Student: The target is the chaperone protein FimC from Providencia: MKKLTQLIFTIPLLAANFAAHSAGLHLEQTRLIINNANPDTTFTVVNDDSFPYLIQATVTNTIEGEKSSQVEVNPPLFGLDANSKFSPQVLLKEKNKLPSDTESLFFLSTRAIPAHKRSNDRSKNNKQIITMNIIIKVIYRPSHLAVPNNQIFQKVTLSKKDAQWQFDNPTPYYVTLVKIKLNQHDYGNSLILPPLSRMPLSEAPRNITHASWQVVNDYGGLSKVLTYPVSAGNNQ

The starting binder is a nanobody: DVQLVESGGGLVQPGGSLRLSCAASESFFRHNLSAWYRQGPGEQRELVAVILKSGAEFYADSVKGRFTISRDNAKNMVYLLMSNLRPEDTAVYYCNRDGQEPWGQGTQVTVSS

The two are predicted to dock like this:
């Protein structure tokens, strides 16, 4: 099973990490959109816990990959006091090396290390140092591309070609599909469809008579339910 | 405008101790944190220890219990006390404030029997 096709780790990791650490530390954003007109933006790290964190923030080309040379965080290392928040910048450095006609995808990894107090005893806390790593998408969108909407999302199709079911993304956008159902069964994974791409479905039924999915928008919300075959009664 | 000068490195036997010092400008100490990094041969620079303005301390797992970071605001100094040194602690050690330029020349620590 290819881990690189799981560019969707952001959603499951955020949920698991928040549950593990009592939801005191979080990001206000679930993704960032940067473009030529606004080559830098901010994200906000919120500490609702009663102790400080050390925050390491890095932009990478893949979830497990190398530090990006095109997008970076300033500052990449900062302390975050109890009951406070801070908004680092995400900066586009080398925009002329990115495609001018399609989106580019990066990942912001925010690693949070809770404070290690000067010990007045050597209590062996079983949960004393739980490092959280919150990963969200950073999308570079060329300025001539509009904010994608349902009309754009509807261009994604599901079809069978040479006995293989696949999603086709003919758009210049990264399109994240969630809540995928095939013949009333949950597919179980979300999919990130790169611009101008086709993605074969692994472990799909031989025949799909009905499917449904939703798309994650720029704000982390969900589109209307999209279907295969396309439903005429849902168009409004 | 920011000057960082690391010192206190040297050759030491396994199990030995060293104290590294970082002399910095006053503007360095107005930052939220001070940090020590190290870079071994052929390796990337890695974070070793951090002290926040609040006094909170953070350590890499590989050095917990052996290294202690401290700062002296009156002298504009940051220290790294290293004890129970191991061969894998051999590196050039750098102080820094947020992982960005500028970097000092660093100070070499060599742990060898």
């Amino acid at each position: 099973m290819k881990k690189l096709t799981q560019l969707i780790f952001t959603i499951p990791l955020l949920a698991a990490n928040f549950a593990a650490h009592s939801a005191g530390l979080h990001l206000e954003q679930t993704r960032l959109i940067i473009n030529n007109a606004n080559p830098d933006t901010t994200f906000t790290v919120v500490n609702d816990d009663s102790f400080p964190y050390l925050i390491q923030a890095t932009v990478t080309n893949t979830i497990e990959g190398e530090k990006s040379s095109q997008v970076e965080v300033n500052p990449p290392l900062f302390g975050l006091d109890a009951n406070s928040k801070f908004s680092p910048q995400v900066l586009l450095k080398e925009k002329n090396k990115l495609p001018s006609d399609t989106e580019s995808l990066f990942f912001l990894s925010t690693r949070a290390i809770p404070a290690h107090k000067r010990s007045n005893d050597r209590s062996k806390n079983n949960k004393q140092i739980i490092t959280m790593n919150i990963i969200i998408k950073v999308i570079y969108r060329p300025s001539h591309l509009a904010v994608p909407n349902n009309q754009i999302f509807q261009k994604v199709t599901l079809s069978k070609k040479d006995a293989q079911w696949q999603f086709d993304n003919p758009t210049p956008y990264y399109v994240t599909l969630v809540k995928i159902k095939l013949n009333q069964h949950d597919y179980g994974n979300s999919l990130i469809l790169p611009p101008l791409s086709r993605m074969p479905l692994s472990e799909a039924p031989r025949n799909i008579t009905h499917a449904s999915w939703q798309v994650v928008n720029d704000y982390g919300g969900l589109s209307k339910v999209l279907t295969y075959p396309v439903s005429a009664g849902n168009n409004q | 405008d920011v000057q960082l000068v690391e010192s206190g490195g040297g050759l030491v036997q396994p199990g030995g101790s060293l104290r590294l010092s970082c002399a910095a400008s006053e503007s360095f100490f107005r930052h939220n944190l001070s940090a020590w990094y190290r870079q071994g041969p052929g390796e990337q620079r890695e974070l070793v220890a951090v002290i926040l303005k609040s006094g909170a301390e953070f350590y890499a797992d590989s050095v917990k219990g052996r290294f202690t970071i401290s700062r002296d605001n009156a002298k504009n100094m940051v220290y790294l006390l290293m004890s129970n040194l191991r061969p894998e602690d051999t590196a050039v050690y750098y102080c820094n404030r947020d992982g960005q330029e500028p970097w000092g020349q660093g100070t070499q620590v060599t742990v060898s029997s």

How does it sit?

Tutor: Its CDR1 lies against target Leu77 to Gly79, its CDR2 meets target Leu54 and the stretch around Ile113 to Arg118, and its CDR3 reaches target Asn74 and Pro76. Numbering is sequential along each chain. All structures and binding effects here are predicted, and none is measured.

Student: The first round is Glu57→Tyr in CDR2, where glutamate forms a salt bridge with target Arg118. What is the effect?

Tutor: Unfavourable: predicted binding suffers, so the start remains the running best. Tyrosine lies along target His116 to Arg118 and gains a backbone hydrogen bond, which apparently cannot replace the charge pairing.

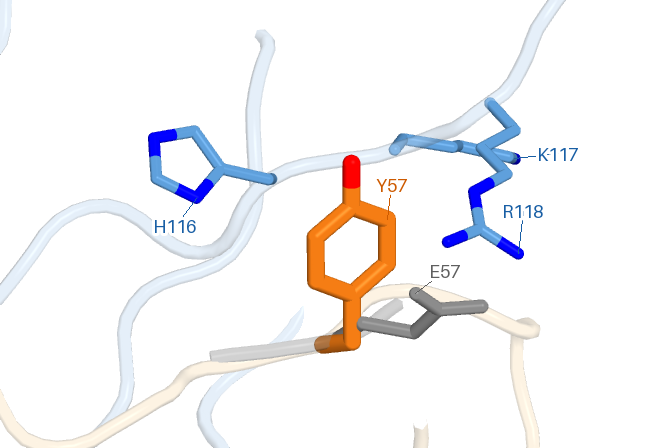
Glu57→Tyr beside target His116, Lys117 and Arg118, with the old side chain gray, the new orange and target residues blue. Only one of the repeated predictions is pictured each time, with dashes for its possible hydrogen bonds; the text follows the consensus of the predictions, so the two can differ.

Student: In CDR2, Leu52 rests on target Gly79. How does Leu52→Phe alter recognition?

Tutor: Modelled recognition improves, and the swap is kept. The ring also reaches target Pro52, Tyr53, Leu54 and Ala115, probably covering this largely nonpolar patch more fully. Binder Ser54 and Glu57 gain hydrogen bonds to target Asp81 and His116, respectively.

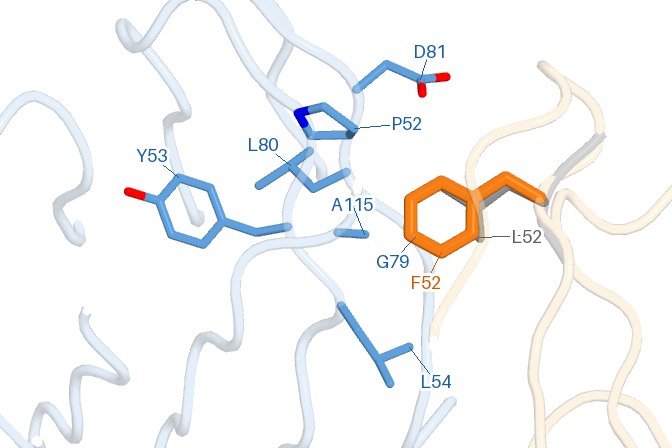
Leu52→Phe among target Pro52, Tyr53, Leu54, Gly79 and Ala115.

Student: CDR3's Asp98 contacts target Pro75 to Leu77. Is Asp98→Asn worth synthesizing for tighter binding?

Tutor: No, it is predicted to bind far worse. Asparagine makes a backbone hydrogen bond with target Leu77, but binder Asn32 and Leu33 lose their respective holds on target Gly79 and Leu77, which may explain the cost.

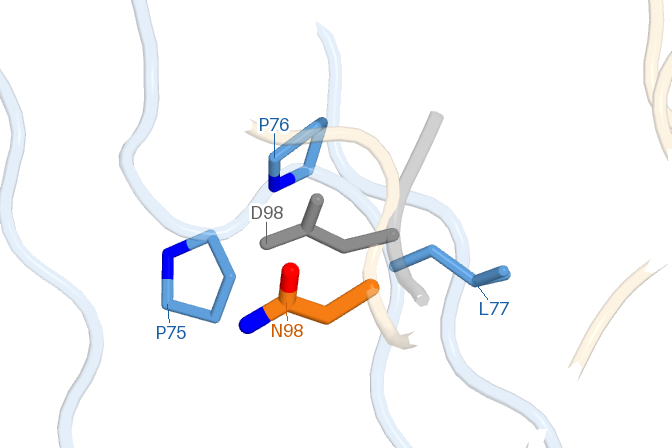
Asp98→Asn beside target Pro75, Pro76 and Leu77.

Student: Binder Gln100 hydrogen-bonds to target Asn74 and touches Pro76. Is Asp98→Asn/Gln100→Leu stronger or weaker than the running best?

Tutor: Stronger, by prediction, and both swaps carry forward. Leu100 sits against target Pro75 and Pro76, while Asn98 hydrogen-bonds to the backbone of target Leu77. Only leucine distinguishes this from the previous round, so it helps alongside Asn98, perhaps by matching the nonpolar proline rings.

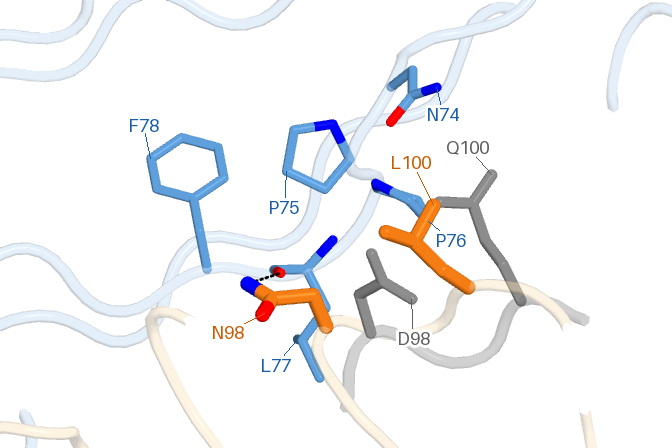
Asp98→Asn/Gln100→Leu along target Asn74 to Phe78.

Student: In CDR2, Ser54 bonds to target Asp81, and Phe58 leans on target Leu54 and Ile113. Which way does Ser54→Thr/Phe58→Val move binding?

Tutor: Downward, in the model. Threonine trades that bond for a backbone hydrogen bond with target Lys117. Valine keeps the ring's partners and adds target Ala115. The lost bond or the smaller side chain could be responsible.

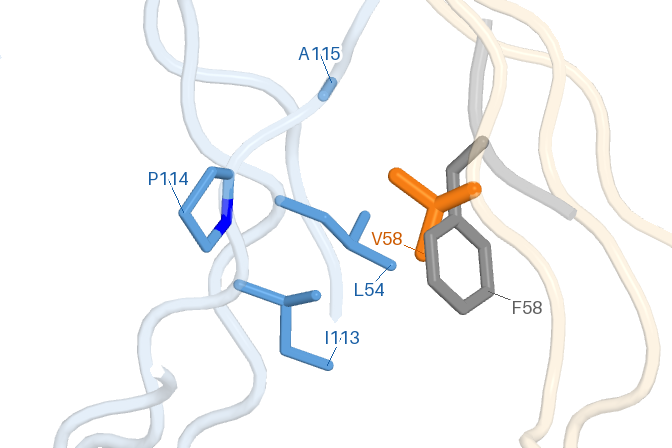
Phe58→Val beside target Leu54, Ile113 and Ala115.

Student: What's the verdict on Phe58→Ile alone, at that same patch?

Tutor: Unfavourable: much weaker predicted binding. Isoleucine touches the same residues as valine, while the binder loses hydrogen bonds to target Gly79 and Asp81. A branched side chain may seat the binder differently from a flat ring.

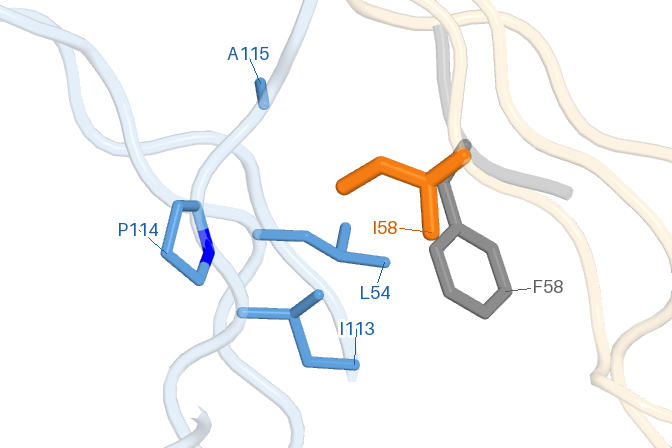
Phe58→Ile beside target Leu54, Ile113 and Ala115.

Student: Binder Glu57 now holds target His116 through the backbone and Arg118 through charge. What effect does Glu57→Thr have?

Tutor: Computed binding suffers greatly. Threonine only grazes both residues, and CDR2's bond to target Asp81 disappears. As with tyrosine, losing the negative charge plausibly matters.

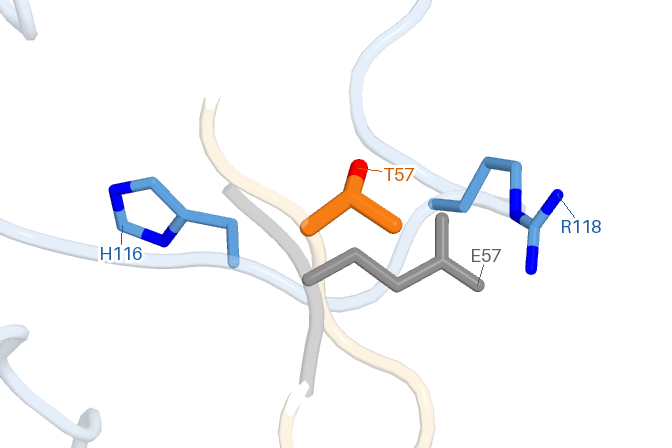
Glu57→Thr beside target His116 and Arg118.

Student: CDR1's Asn32 bonds to the backbone of target Gly79, while CDR3's Gly99 just brushes target Pro76 and Leu77. How does Asn32→Gln/Gly99→Val alter recognition?

Tutor: Predicted recognition worsens sharply. The binder cannot be placed reliably, so contacts offer no explanation, and neither swap can be singled out.

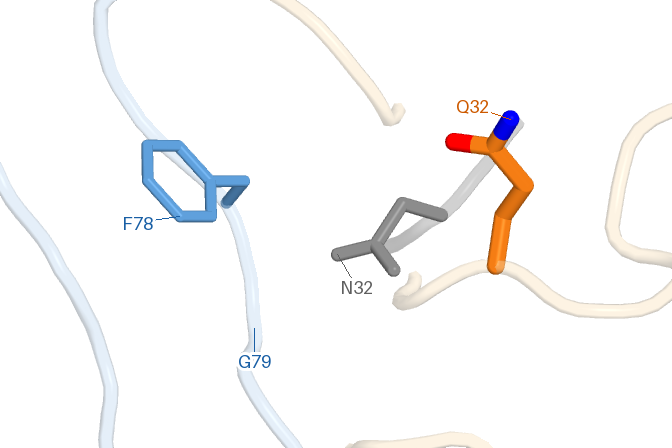
Asn32→Gln near target Phe78 and Gly79.

Student: Is Gly99→Pro, at that lightly touching position, worth making?

Tutor: Likely yes: it is expected to bind better and becomes the running best. Proline settles on target Pro76 and may stiffen the loop. Binder Asn98 switches its hydrogen bonding from target Leu77 to Asn74, and binder Leu100 leaves target Pro75 for Glu72 and Asn74.

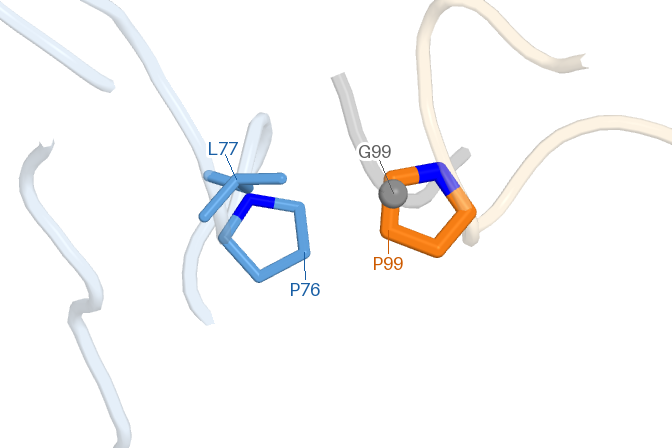
Gly99→Pro beside target Pro76 and Leu77.

Student: Binder Phe58 still rests on target Leu54 and Ile113. Is Phe58→Tyr stronger or weaker?

Tutor: Neither; predicted binding is about equal, so phenylalanine stays. Tyrosine keeps both contacts, suggesting that the ring matters and the hydroxyl adds little.

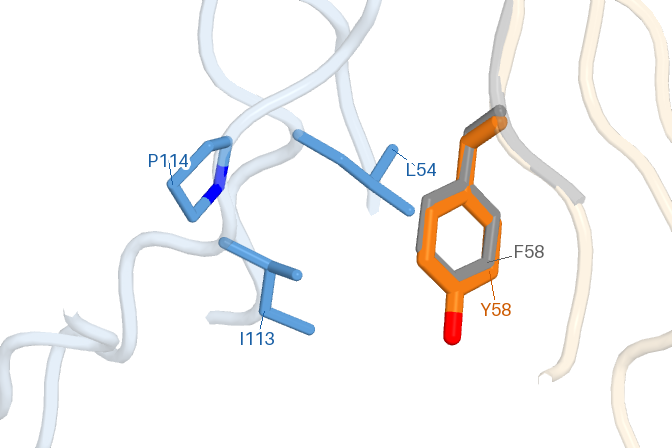
Phe58→Tyr beside target Leu54, Ile113 and Pro114.

Student: Binder Asn98 bonds to target Asn74 and touches Pro75. Which direction does the reversal Asn98→Asp take binding?

Tutor: Steeply downward, by prediction. Aspartate hardly reaches target Asn74 and Pro76, perhaps because its side chain cannot donate a hydrogen bond. Yet aspartate was preferred beside binder Gly99 and Gln100, so the choice seems to depend on the surrounding loop.

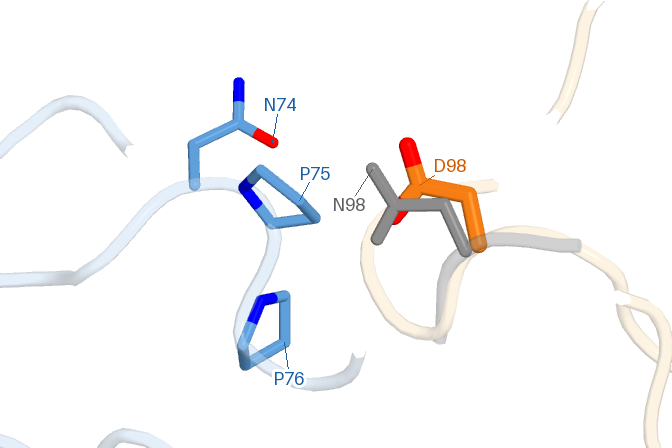
Asn98→Asp beside target Asn74, Pro75 and Pro76.

Student: Binder Asn32 now touches target Phe78, Gly79 and Phe86, and Asn98 retains its bond to target Asn74. What's the verdict on Asn32→Lys/Asn98→Glu?

Tutor: Far weaker computed binding, with no trustworthy placement. Long, charged side chains may suit these sites poorly, but their separate effects are unknown.

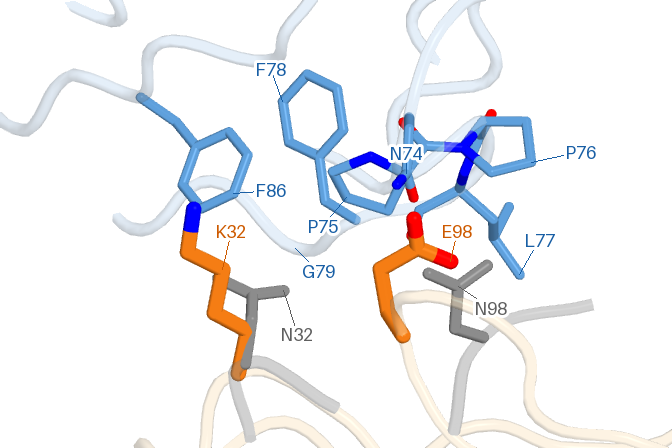
Asn32→Lys/Asn98→Glu laid onto the earlier design's pose, near target Asn74 to Gly79 and Phe86.

Student: CDR2's Ala56 touches target Pro52, and binder Pro99 meets target Pro76. How would you characterise Ala56→Thr/Pro99→Ile?

Tutor: Very unfavourable for predicted binding. No dependable arrangement emerges, so crowding and lost loop rigidity are only guesses.

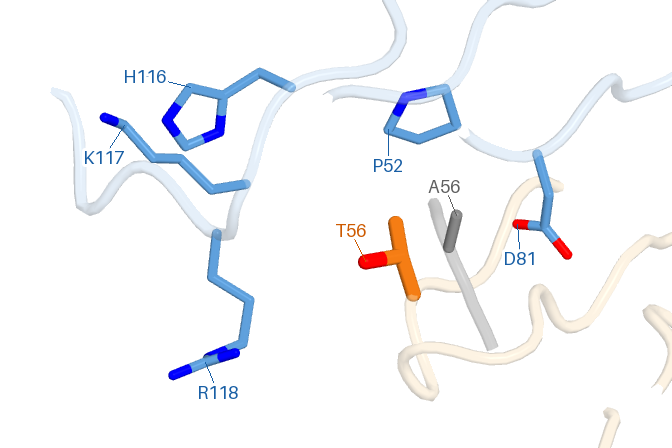
Ala56→Thr near target Pro52, Asp81 and His116.

Student: CDR1's Leu33 lies on target Leu77 and Phe78. What does Leu33→Phe do to recognition?

Tutor: It worsens greatly in the model. The ring keeps both partners, but binder Asn32 loses contact with target Phe78. Extra bulk may disturb that neighbour, though the contacts hardly explain so large a drop.

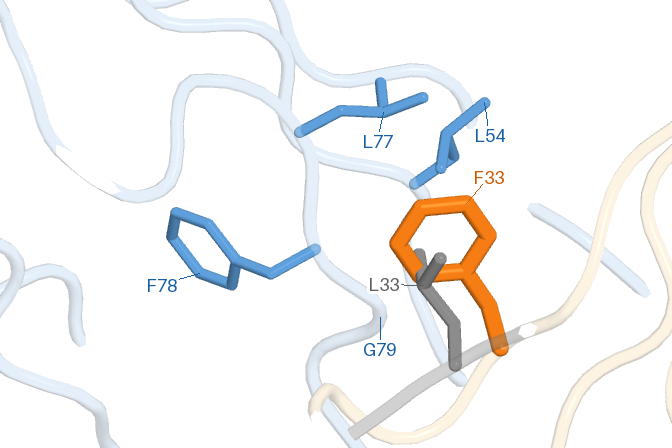
Leu33→Phe among target Leu54, Leu77, Phe78 and Gly79.

Student: Binder Leu100 contacts target Glu72, Asn74 and Pro76. Is the pair Leu33→Phe/Leu100→Arg worth synthesizing?

Tutor: No, expected binding is far below the running best. Arginine forms a salt bridge with target Glu72, and the ring adds target Leu54 and Gly79, but binder Asn32 lets go of target Phe78 and Gly79. Phe33 already does harm alone, so arginine's own effect is unclear.

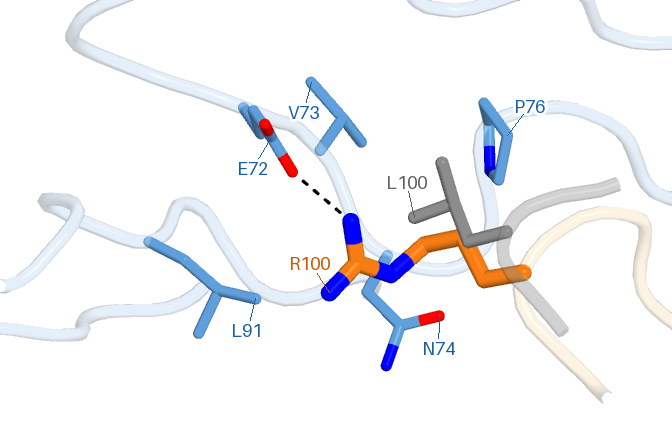
Leu100→Arg beside target Glu72, Asn74 and Pro76.

Student: CDR1's Phe29 makes no lasting target contact. Is Phe29→Leu a stronger or weaker binder?

Tutor: Neither, by prediction, and the swap is not kept. Leucine also makes no consistent contact, which probably explains the indifference.

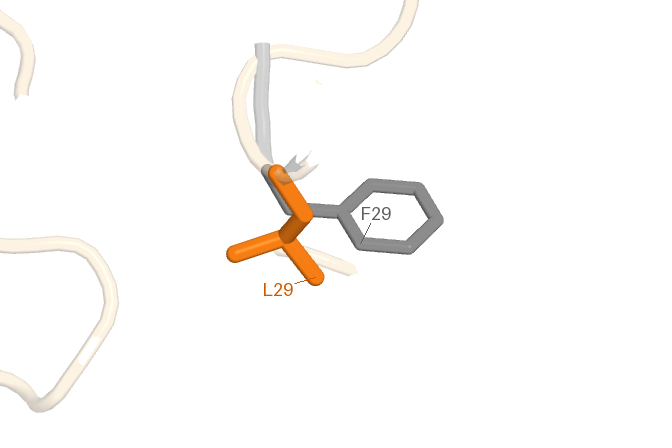
Phe29→Leu with the old binder laid onto the new pose and no target residue close enough to draw.

Student: Which design is best overall?

Tutor: The one carrying Leu52→Phe/Asp98→Asn/Gly99→Pro/Gln100→Leu, with a confidently modelled interface and far better predicted binding than the start: DVQLVESGGGLVQPGGSLRLSCAASESFFRHNLSAWYRQGPGEQRELVAVIFKSGAEFYADSVKGRFTISRDNAKNMVYLLMSNLRPEDTAVYYCNRNPLEPWGQGTQVTVSS

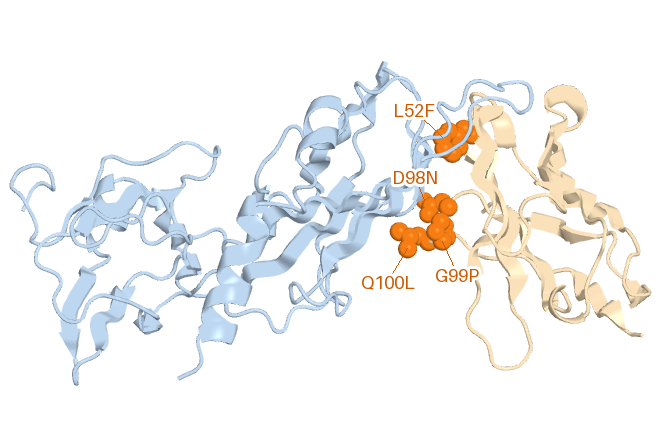
The final complex, with the target pale blue, the binder pale orange and side chains changed from the start as orange spheres.

Student: What does this target want from a binder?

Tutor: The predictions favour aromatic rings at binder positions 52 and 58, around target Leu54, with phenylalanine or tyrosine serving at 58. In CDR3 they favour Asn98, Pro99 and Leu100 together: an amide for target Asn74 and nonpolar side chains against target Pro76.

They also favour keeping binder Leu33 on target Leu77 and Phe78, and preserving the hydrogen bonds from binder Asn32 and Ser54 to target Gly79 and Asp81, although those two binder residues are never swapped alone. Glutamate is preferred at binder position 57, even though its steady contact in the final model is the backbone bond to target His116 rather than the earlier salt bridge.

In the binder, the predictions argue against isoleucine at 58, phenylalanine at 33, tyrosine or threonine at 57, and aspartate at 98 once its neighbours have changed. They favour added contact that leaves the rest of the interface well seated.